Interviewer: How does a binder hold a surface where greasy side chains, which favor burial, lie among charged ones, which favor water? That is the problem on this excisionase from Nostocales, and our binder is a nanobody.

The target is: MDVKGKEVFMSFTFCNKHVLAQRLGYSPHTLKAIRQRGDWLEGIHYIRPNGNSRVIRYNLDLCLNWFANQNNPNAHHKEIERYLMSLEGEKRRKSR

The starting nanobody is: QVQLQESGGGLVQPGGSLRLSCAASGFTSSALWMSWVRQAPGEGREWVSSIYIKTGSTYYADSVKGRFTIARDNVKNTLYLLMDSLKSDDTAVYYCARVDLINGRVTLSWGQGTQVTVSS

Modelled complex:
């Protein structure tokens, strides 16, 4: 259904390189270049699930927000902080 | 688990200065990202400043830019917030936040907070 009837999701979605590349209109090679030049931060925009894995999982929402806000770095940084604040809920669920 | 302890808060007059510290203890992986976040009574949390550890890049909320400086002592594993030209609007509990990457898992840790009160 094309009608947008769902509530705004409050969680962040991770995806593989092919999904992100398609969403941005880039090649997967370009995604590597963006990481290597430092525009995307490990642990924030992407993770390596097994530490040293060749597999990279991208934070789809943060990477899309980065793309939309290249002229407004403070807006993107605010979204980074919103992501970090979302991790607090996980910590509270682990309380004694 | 990483435990964080803030210190350096207190009562100060408008225009004054303070230096907050955040010391890490417990599990000691390399931090990826560290932040200061504050909360005034009856309000939500407000991001203040962050540092990306790998490059040393720093970021500031508009409300504190030019007045506050975030810095890290890599040897002591301690995060600082140097606050100058303090205003009554800066009154809040200040929290240190730290993001670690451990075996591919992103982990957020918070300190207990230190009170800063700016009052004439």
């Amino acid at each position: 259904m094309d009608v947008k009837g769902k509530e705004v999701f409050m969680s962040f979605t991770f995806c593989n390189k092919h999904v992100l590349a398609q969403r941005l209109g880039y090649s997967p090679h370009t995604l590597k270049a963006i990481r290597q030049r430092g525009d995307w931060l490990e642990g924030i925009h992407y993770i390596r699930p097994n530490g040293n894995s060749r597999v990279i999982r991208y934070n789809l929402d943060l990477c899309l927000n980065w793309f939309a806000n290249q002229n407004n770095p403070n807006a993107h940084h605010k979204e980074i902080e919103r992501y970090l604040m979302s991790l607090e809920g996980e910590k509270r669920r682990k309380s004694r | 688990q990483v435990q964080l302890q803030e210190s350096g808060g207190g009562l100060v007059q408008p225009g004054g200065s303070l230096r907050l510290s955040c010391a890490a203890s417990g599990f000691t992986s390399s931090a990826l990202w560290m932040s200061w976040v504050r909360q005034a009574p009856g309000e939500g949390r407000e991001w203040v400043s962050s540092i990306y550890i790998k490059t040393g890049s720093t970021y500031y909320a508009d409300s504190v830019k030019g007045r506050f400086t975030i810095a890290r002592d890599n040897v002591k594993n301690t995060l600082y917030l140097l606050m100058d030209s303090l205003k009554s609007d800066d009154t809040a509990v200040y929290y240190c936040a730290r993001v670690d990457l451990i075996n591919g898992r992103v982990t957020l840790s918070w300190g207990q907070g230190t009170q800063v009160t700016v009052s004439s």

Designer: Every structure and binding outcome here comes from computation, not experiment. Numbering runs sequentially along each chain, without an antibody scheme. At the start, the binder's W33, in the first binding loop, CDR1, lies against target L41, I44, H77, I80 and L84. Binder W33, S35, W47 and S50 hydrogen-bond to target E81, while CDR3 reaches target residues including G43, L84 and L87.

Interviewer: The first round is L32K, in CDR1. Would it be expected to raise or lower binding?

Designer: Lower it, most likely. The leucine rests on target G43, whereas lysine only grazes target E42. Binder L108 gains contacts, but W33, S35 and S50 lose their hydrogen bonds to target E81, which may be the cost. The starting design stays.

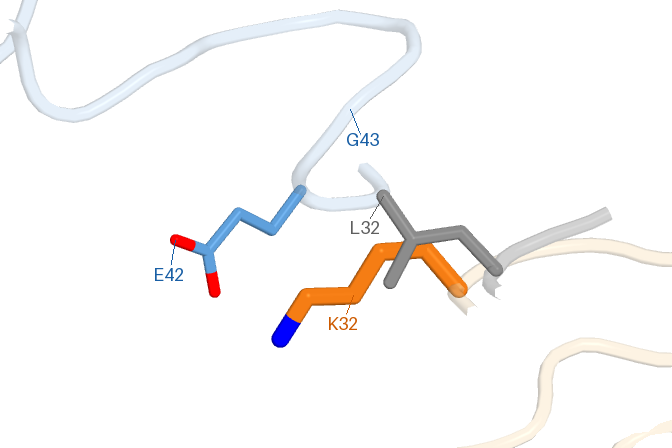
L32K beside target E42 and G43, with the old side chain gray, the new one orange and target residues blue. Each close-up shows one of several predicted models, with close polar atoms joined by dashes; some don't hold up in repeat predictions, and the text doesn't count them.

Interviewer: Would W33M, with T55S in CDR2, strengthen the modelled grip?

Designer: Yes, predicted binding strengthens, and both carry forward. Of tryptophan's broad contacts, methionine keeps only target H77, and position 55 has no steady contact either way. The pose shifts, and binder Y52 now hydrogen-bonds to target H77. Less bulk may allow better seating, but neither mutation can take sole credit.

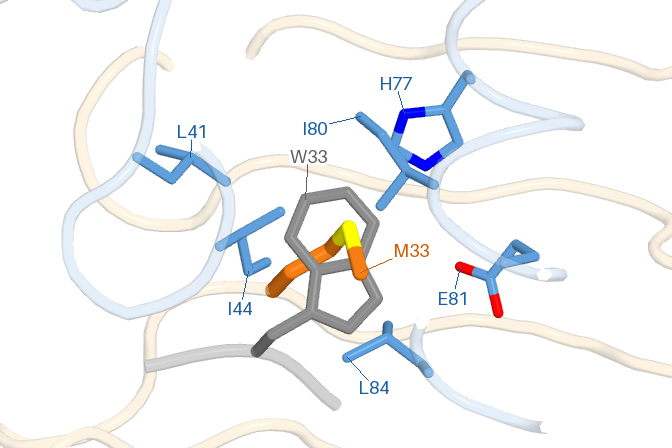
W33M among target L41, I44, H77, I80, E81 and L84.

Interviewer: Do A31V in CDR1 and R105E in CDR3 undermine what the best design so far does well?

Designer: No, they are predicted to build on it, and both stay. Arginine at 105 has no steady partner, while glutamate forms a salt bridge with target K91. Position 31 stays off the target, so charge pairing is the likelier explanation, though it is not isolated.

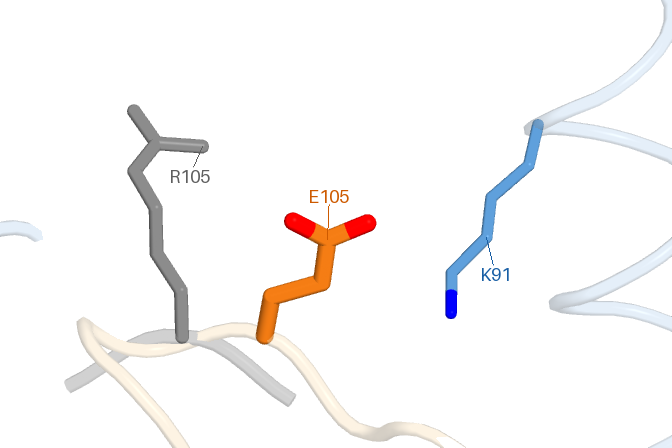
R105E beside target K91.

Interviewer: Would Y52H and S55T, both in CDR2, raise or lower predicted binding?

Designer: Neither; it is expected to stay about the same, so they are dropped. Tyrosine leans on target L41, while histidine touches and hydrogen-bonds to target H77. Threonine loses serine's contact with target G38, but binder W110 gains target E88, perhaps balancing the exchange.

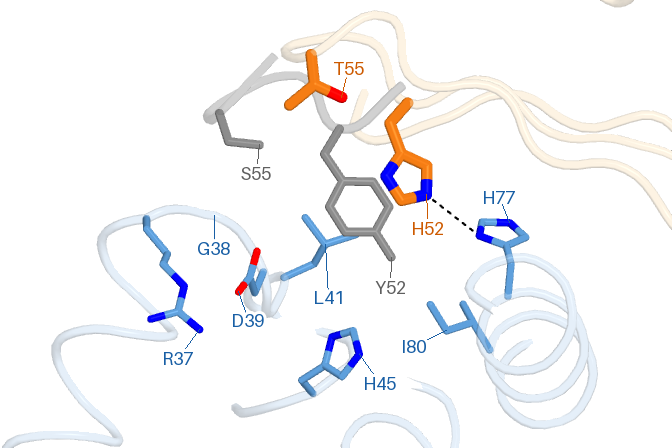
Y52H and S55T near target G38, L41 and H77.

Interviewer: Is L32D expected to tighten the hold?

Designer: No, the modelled hold weakens. Leucine now lies against target I44. Aspartate moves to target L41 and E42 in a shifted pose, hydrogen-bonding to the E42 backbone. That brings negative charges together, which may outweigh the new bonds.

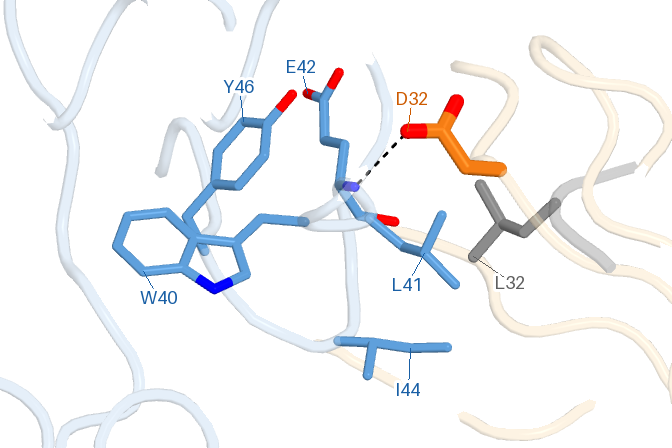
L32D near target L41, E42 and I44.

Interviewer: Does L32I undermine the best design so far?

Designer: No, it is predicted to keep pace, and leucine stays. Isoleucine trades the packing against target I44 for faint contact with L41, E42 and I44, while binder W47 gains a hydrogen bond to target E81.

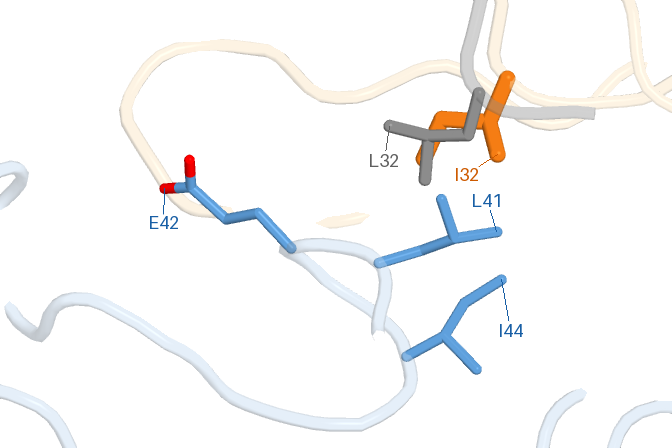
L32I beside target L41, E42 and I44.

Interviewer: Is V106F, in CDR3, expected to raise or lower binding?

Designer: Lower it sharply, most likely. Valine nestles against target G43 and L87, its backbone hydrogen-bonded to target K91. The variant cannot be placed reliably, so crowding by the larger ring is only a guess.

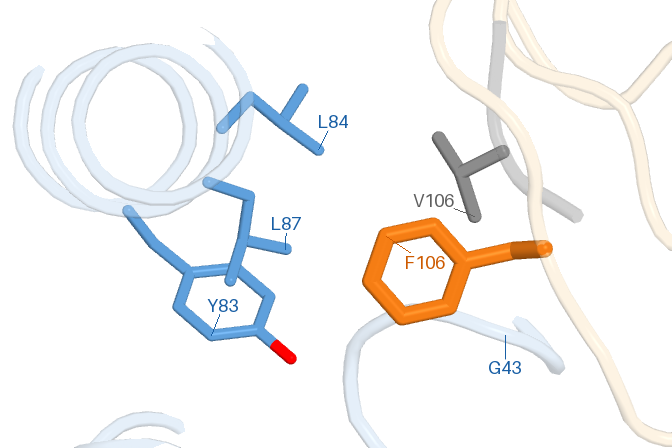
V106F with target G43, Y83, L84 and L87.

Interviewer: Would M33V, with K54Y in CDR2, be expected to strengthen the grip?

Designer: No, the predicted grip is far weaker. Methionine by now touches target L41, and binder K54 has no steady contact. Valine might be too short to reach, but without a trustworthy pose or separate variants, I cannot assign blame.

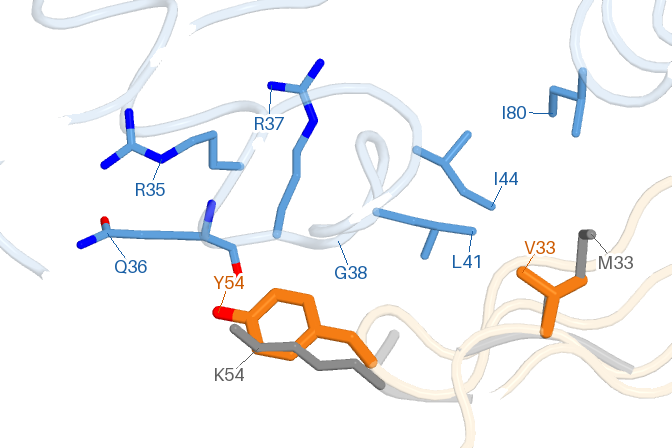
M33V and K54Y laid onto the earlier design's pose, near target R35, G38, L41 and I44.

Interviewer: This round returns to L32K. Does it undermine the best design so far?

Designer: No, this time it improves predicted binding and is kept. Lysine gives up target I44 and only brushes target L41 and E42, while binder L101 gains target G43. Those contacts explain little. The hydrogen bonds to target E81 lost in the first round may simply no longer be at stake, so a rejected mutation can deserve another try once its surroundings change.

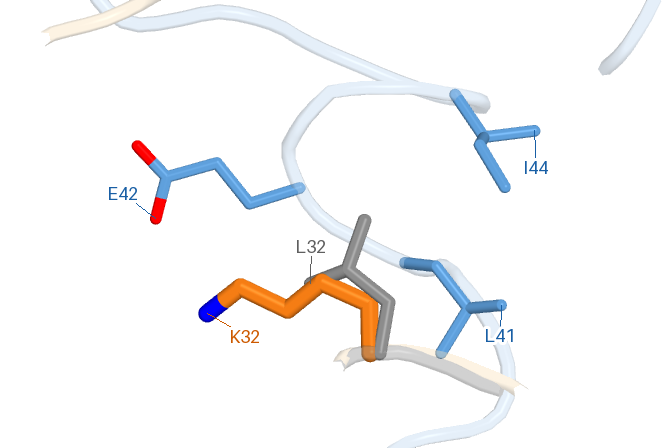
L32K near target L41, E42 and I44.

Interviewer: Would V99R and E105F, both in CDR3, raise or lower computed binding?

Designer: Lower it greatly, by prediction. Arginine keeps target L84 and forms a salt bridge with target E81, but loses valine's contact with target I44. Phenylalanine forfeits the bridge to target K91, and the pose shifts. Either mutation could be responsible; a new salt bridge does not guarantee a gain.

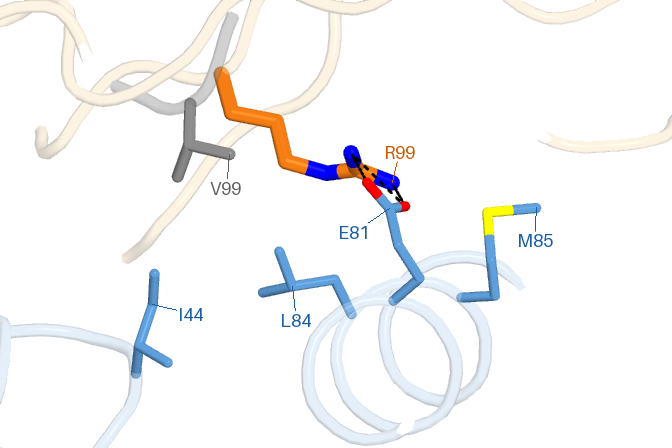
V99R among target I44, E81, L84 and M85.

Interviewer: Is V99I alone predicted to firm up the hold?

Designer: No, it weakens the computed hold. Isoleucine also keeps target L84 and loses I44. Binder L101 and L108 come away from target G43 and L84, respectively. Both replacements are larger than valine, which suggests there is little spare room.

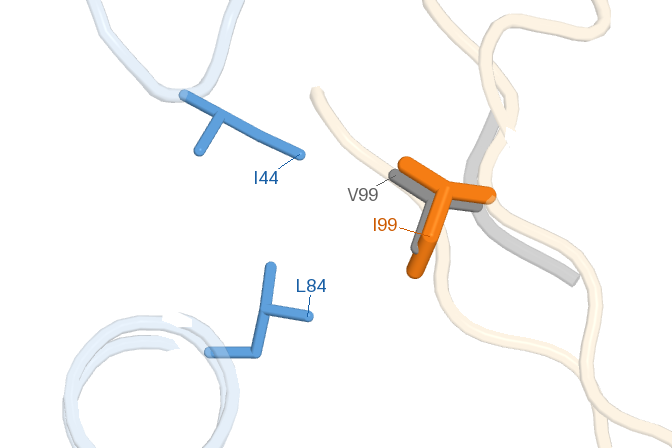
V99I beside target I44 and L84.

Interviewer: Does V106T undermine what already works?

Designer: No, it keeps pace in the predictions, though valine is retained. Threonine has nearly the same shape, preserves the contacts with target G43, L87 and K91, and adds a hydrogen bond to the G43 backbone. That bond may just repay the cost of taking a hydroxyl out of water.

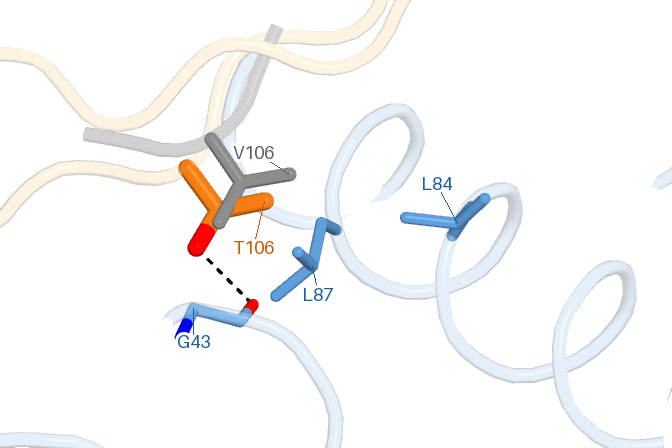
V106T with target G43, L84 and L87.

Interviewer: Would S55L with V106D be expected to raise or lower binding?

Designer: Lower it, most likely by a lot. The binder adopts a different pose. Position 55 leaves target G38 and merely skims Q22, while aspartate abandons valine's site for target Y26, S27 and T30. A charge may be unwelcome beside target L87, though the leucine could contribute too.

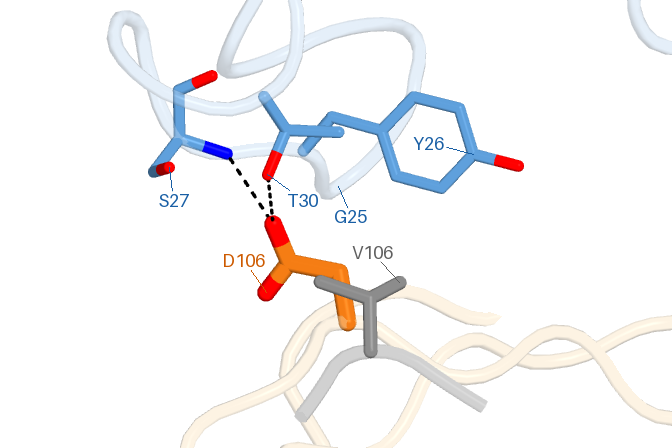
V106D, with the old binder laid onto the new pose, near target Y26, S27 and T30.

Interviewer: Would T107Q, in CDR3, strengthen the modelled grip?

Designer: No, predicted binding stays roughly where it is, and threonine remains. Either side chain only grazes target K91, so this position probably contributes little.

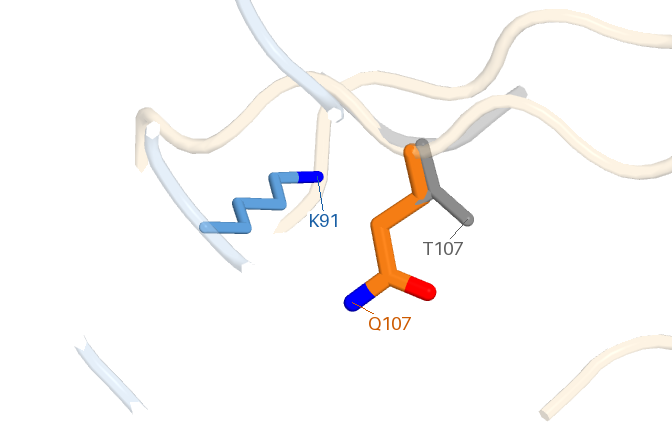
T107Q beside target K91.

Interviewer: Do E105Y and V106S undermine the best design so far?

Designer: Yes, severely, according to the prediction. They replace the glutamate paired with target K91 and the valine against target G43 and L87. Losing both charge pairing and nonpolar surface is a plausible cause, but no dependable pose emerges to confirm it.

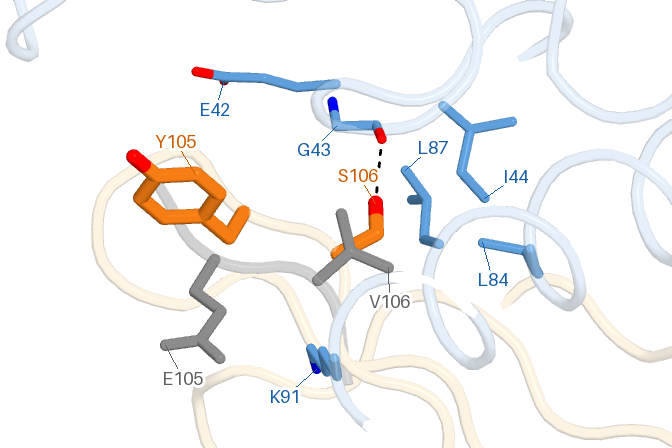
V106S and E105Y near target G43, L87 and K91.

Interviewer: Would Y52H by itself raise or lower predicted binding?

Designer: Lower it markedly, most likely. Histidine keeps tyrosine's contacts with target L41 and H77, including the hydrogen bond. The losses are elsewhere: binder W47, S55 and E105 stop packing against target P73, G38 and K91, respectively. The earlier, neutral Y52H comes with threonine at 55 and leucine at 32, so its effect seems to depend on context.

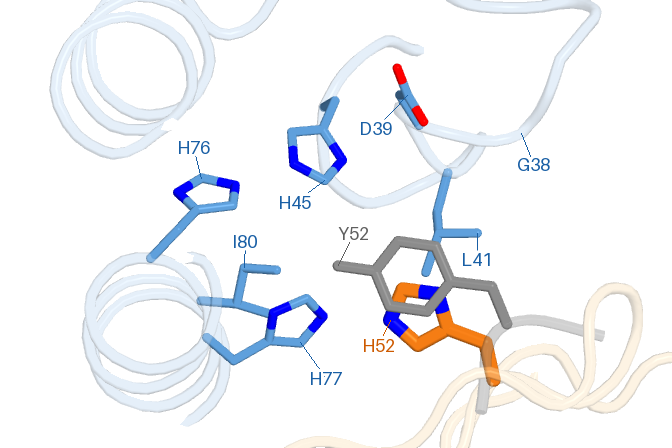
Y52H near target G38, L41 and H77.

Interviewer: Would Y52A, with L108F in CDR3, be expected to improve the hold?

Designer: No, the modelled hold is much weaker. Alanine loses target L41 and H77, while phenylalanine keeps target L84 and adds M85. The pose shifts, moving binder M33 from target L41 to I44 and I80. The missing tyrosine ring may matter, but the mutations are not separated.

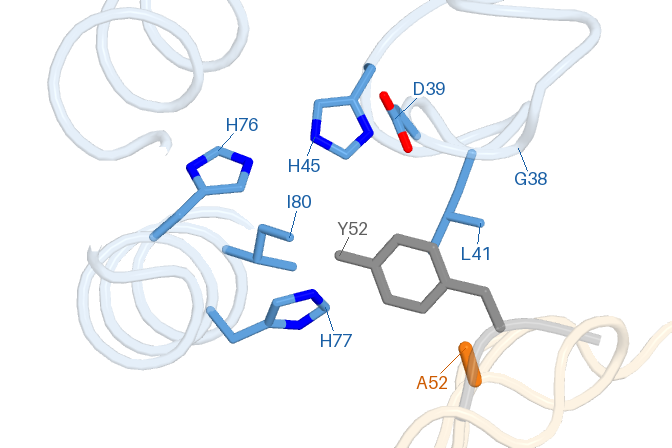
Y52A with target L41, H77 and I80.

Interviewer: Do Y52R and S55R undermine what the binder does well?

Designer: No, they are predicted to keep pace, but are not adopted. Like tyrosine, R52 touches target L41 and hydrogen-bonds to H77, and it adds bonds to the target backbone at G38 and D39. R55 swaps contact with target G38 for a salt bridge to D39. Losses elsewhere, including binder M33 against target L41, may offset these gains.

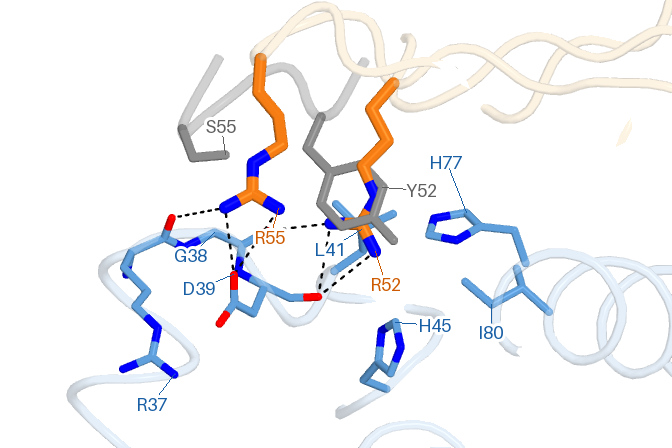
Y52R and S55R near target G38, D39, L41 and H77.

Interviewer: Which design comes out best overall?

Designer: The one carrying A31V, L32K, W33M, T55S and R105E. Its predicted binding is far better than the starting design's, and its interface is modelled with confidence.

Its sequence is: QVQLQESGGGLVQPGGSLRLSCAASGFTSSVKMMSWVRQAPGEGREWVSSIYIKSGSTYYADSVKGRFTIARDNVKNTLYLLMDSLKSDDTAVYYCARVDLINGEVTLSWGQGTQVTVSS

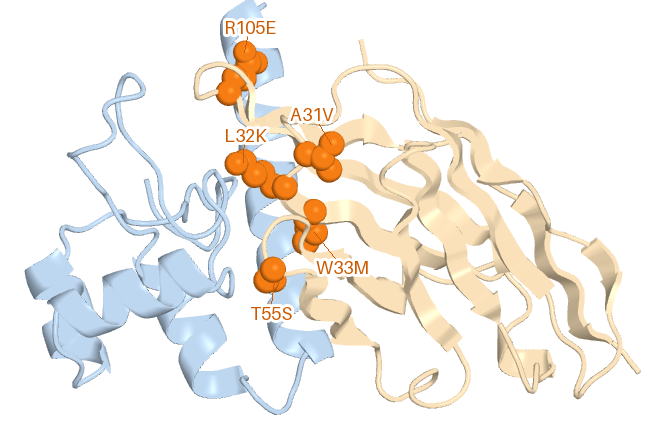
The whole final complex, with the target pale blue, the binder pale orange and side chains that differ from the start as orange spheres.

Interviewer: What does this target want from a binder?

Designer: In CDR3, the predictions favor compact side chains beside a well-placed charge: valine at 99 against target I44 and L84, valine or threonine at 106 against target G43 and L87, and glutamate at 105 paired with target K91. Binder L101 and L108 complete that patch.

Elsewhere, they favor methionine at 33 on target L41, and a side chain at 52 that spans target L41 and H77 and can hydrogen-bond. Tyrosine serves with serine at 55, as does arginine with another arginine there. The binder's aromatic W47 and Y59 cover target P73 and H77. Lysine at 32 helps only with the other retained mutations in place.

They disfavor aspartate at 32, larger residues at 99, phenylalanine at 106, and histidine alone at 52. Valine at 33, alanine at 52, aromatics at 105, and aspartate or serine at 106 also look risky, though each appears only alongside another mutation.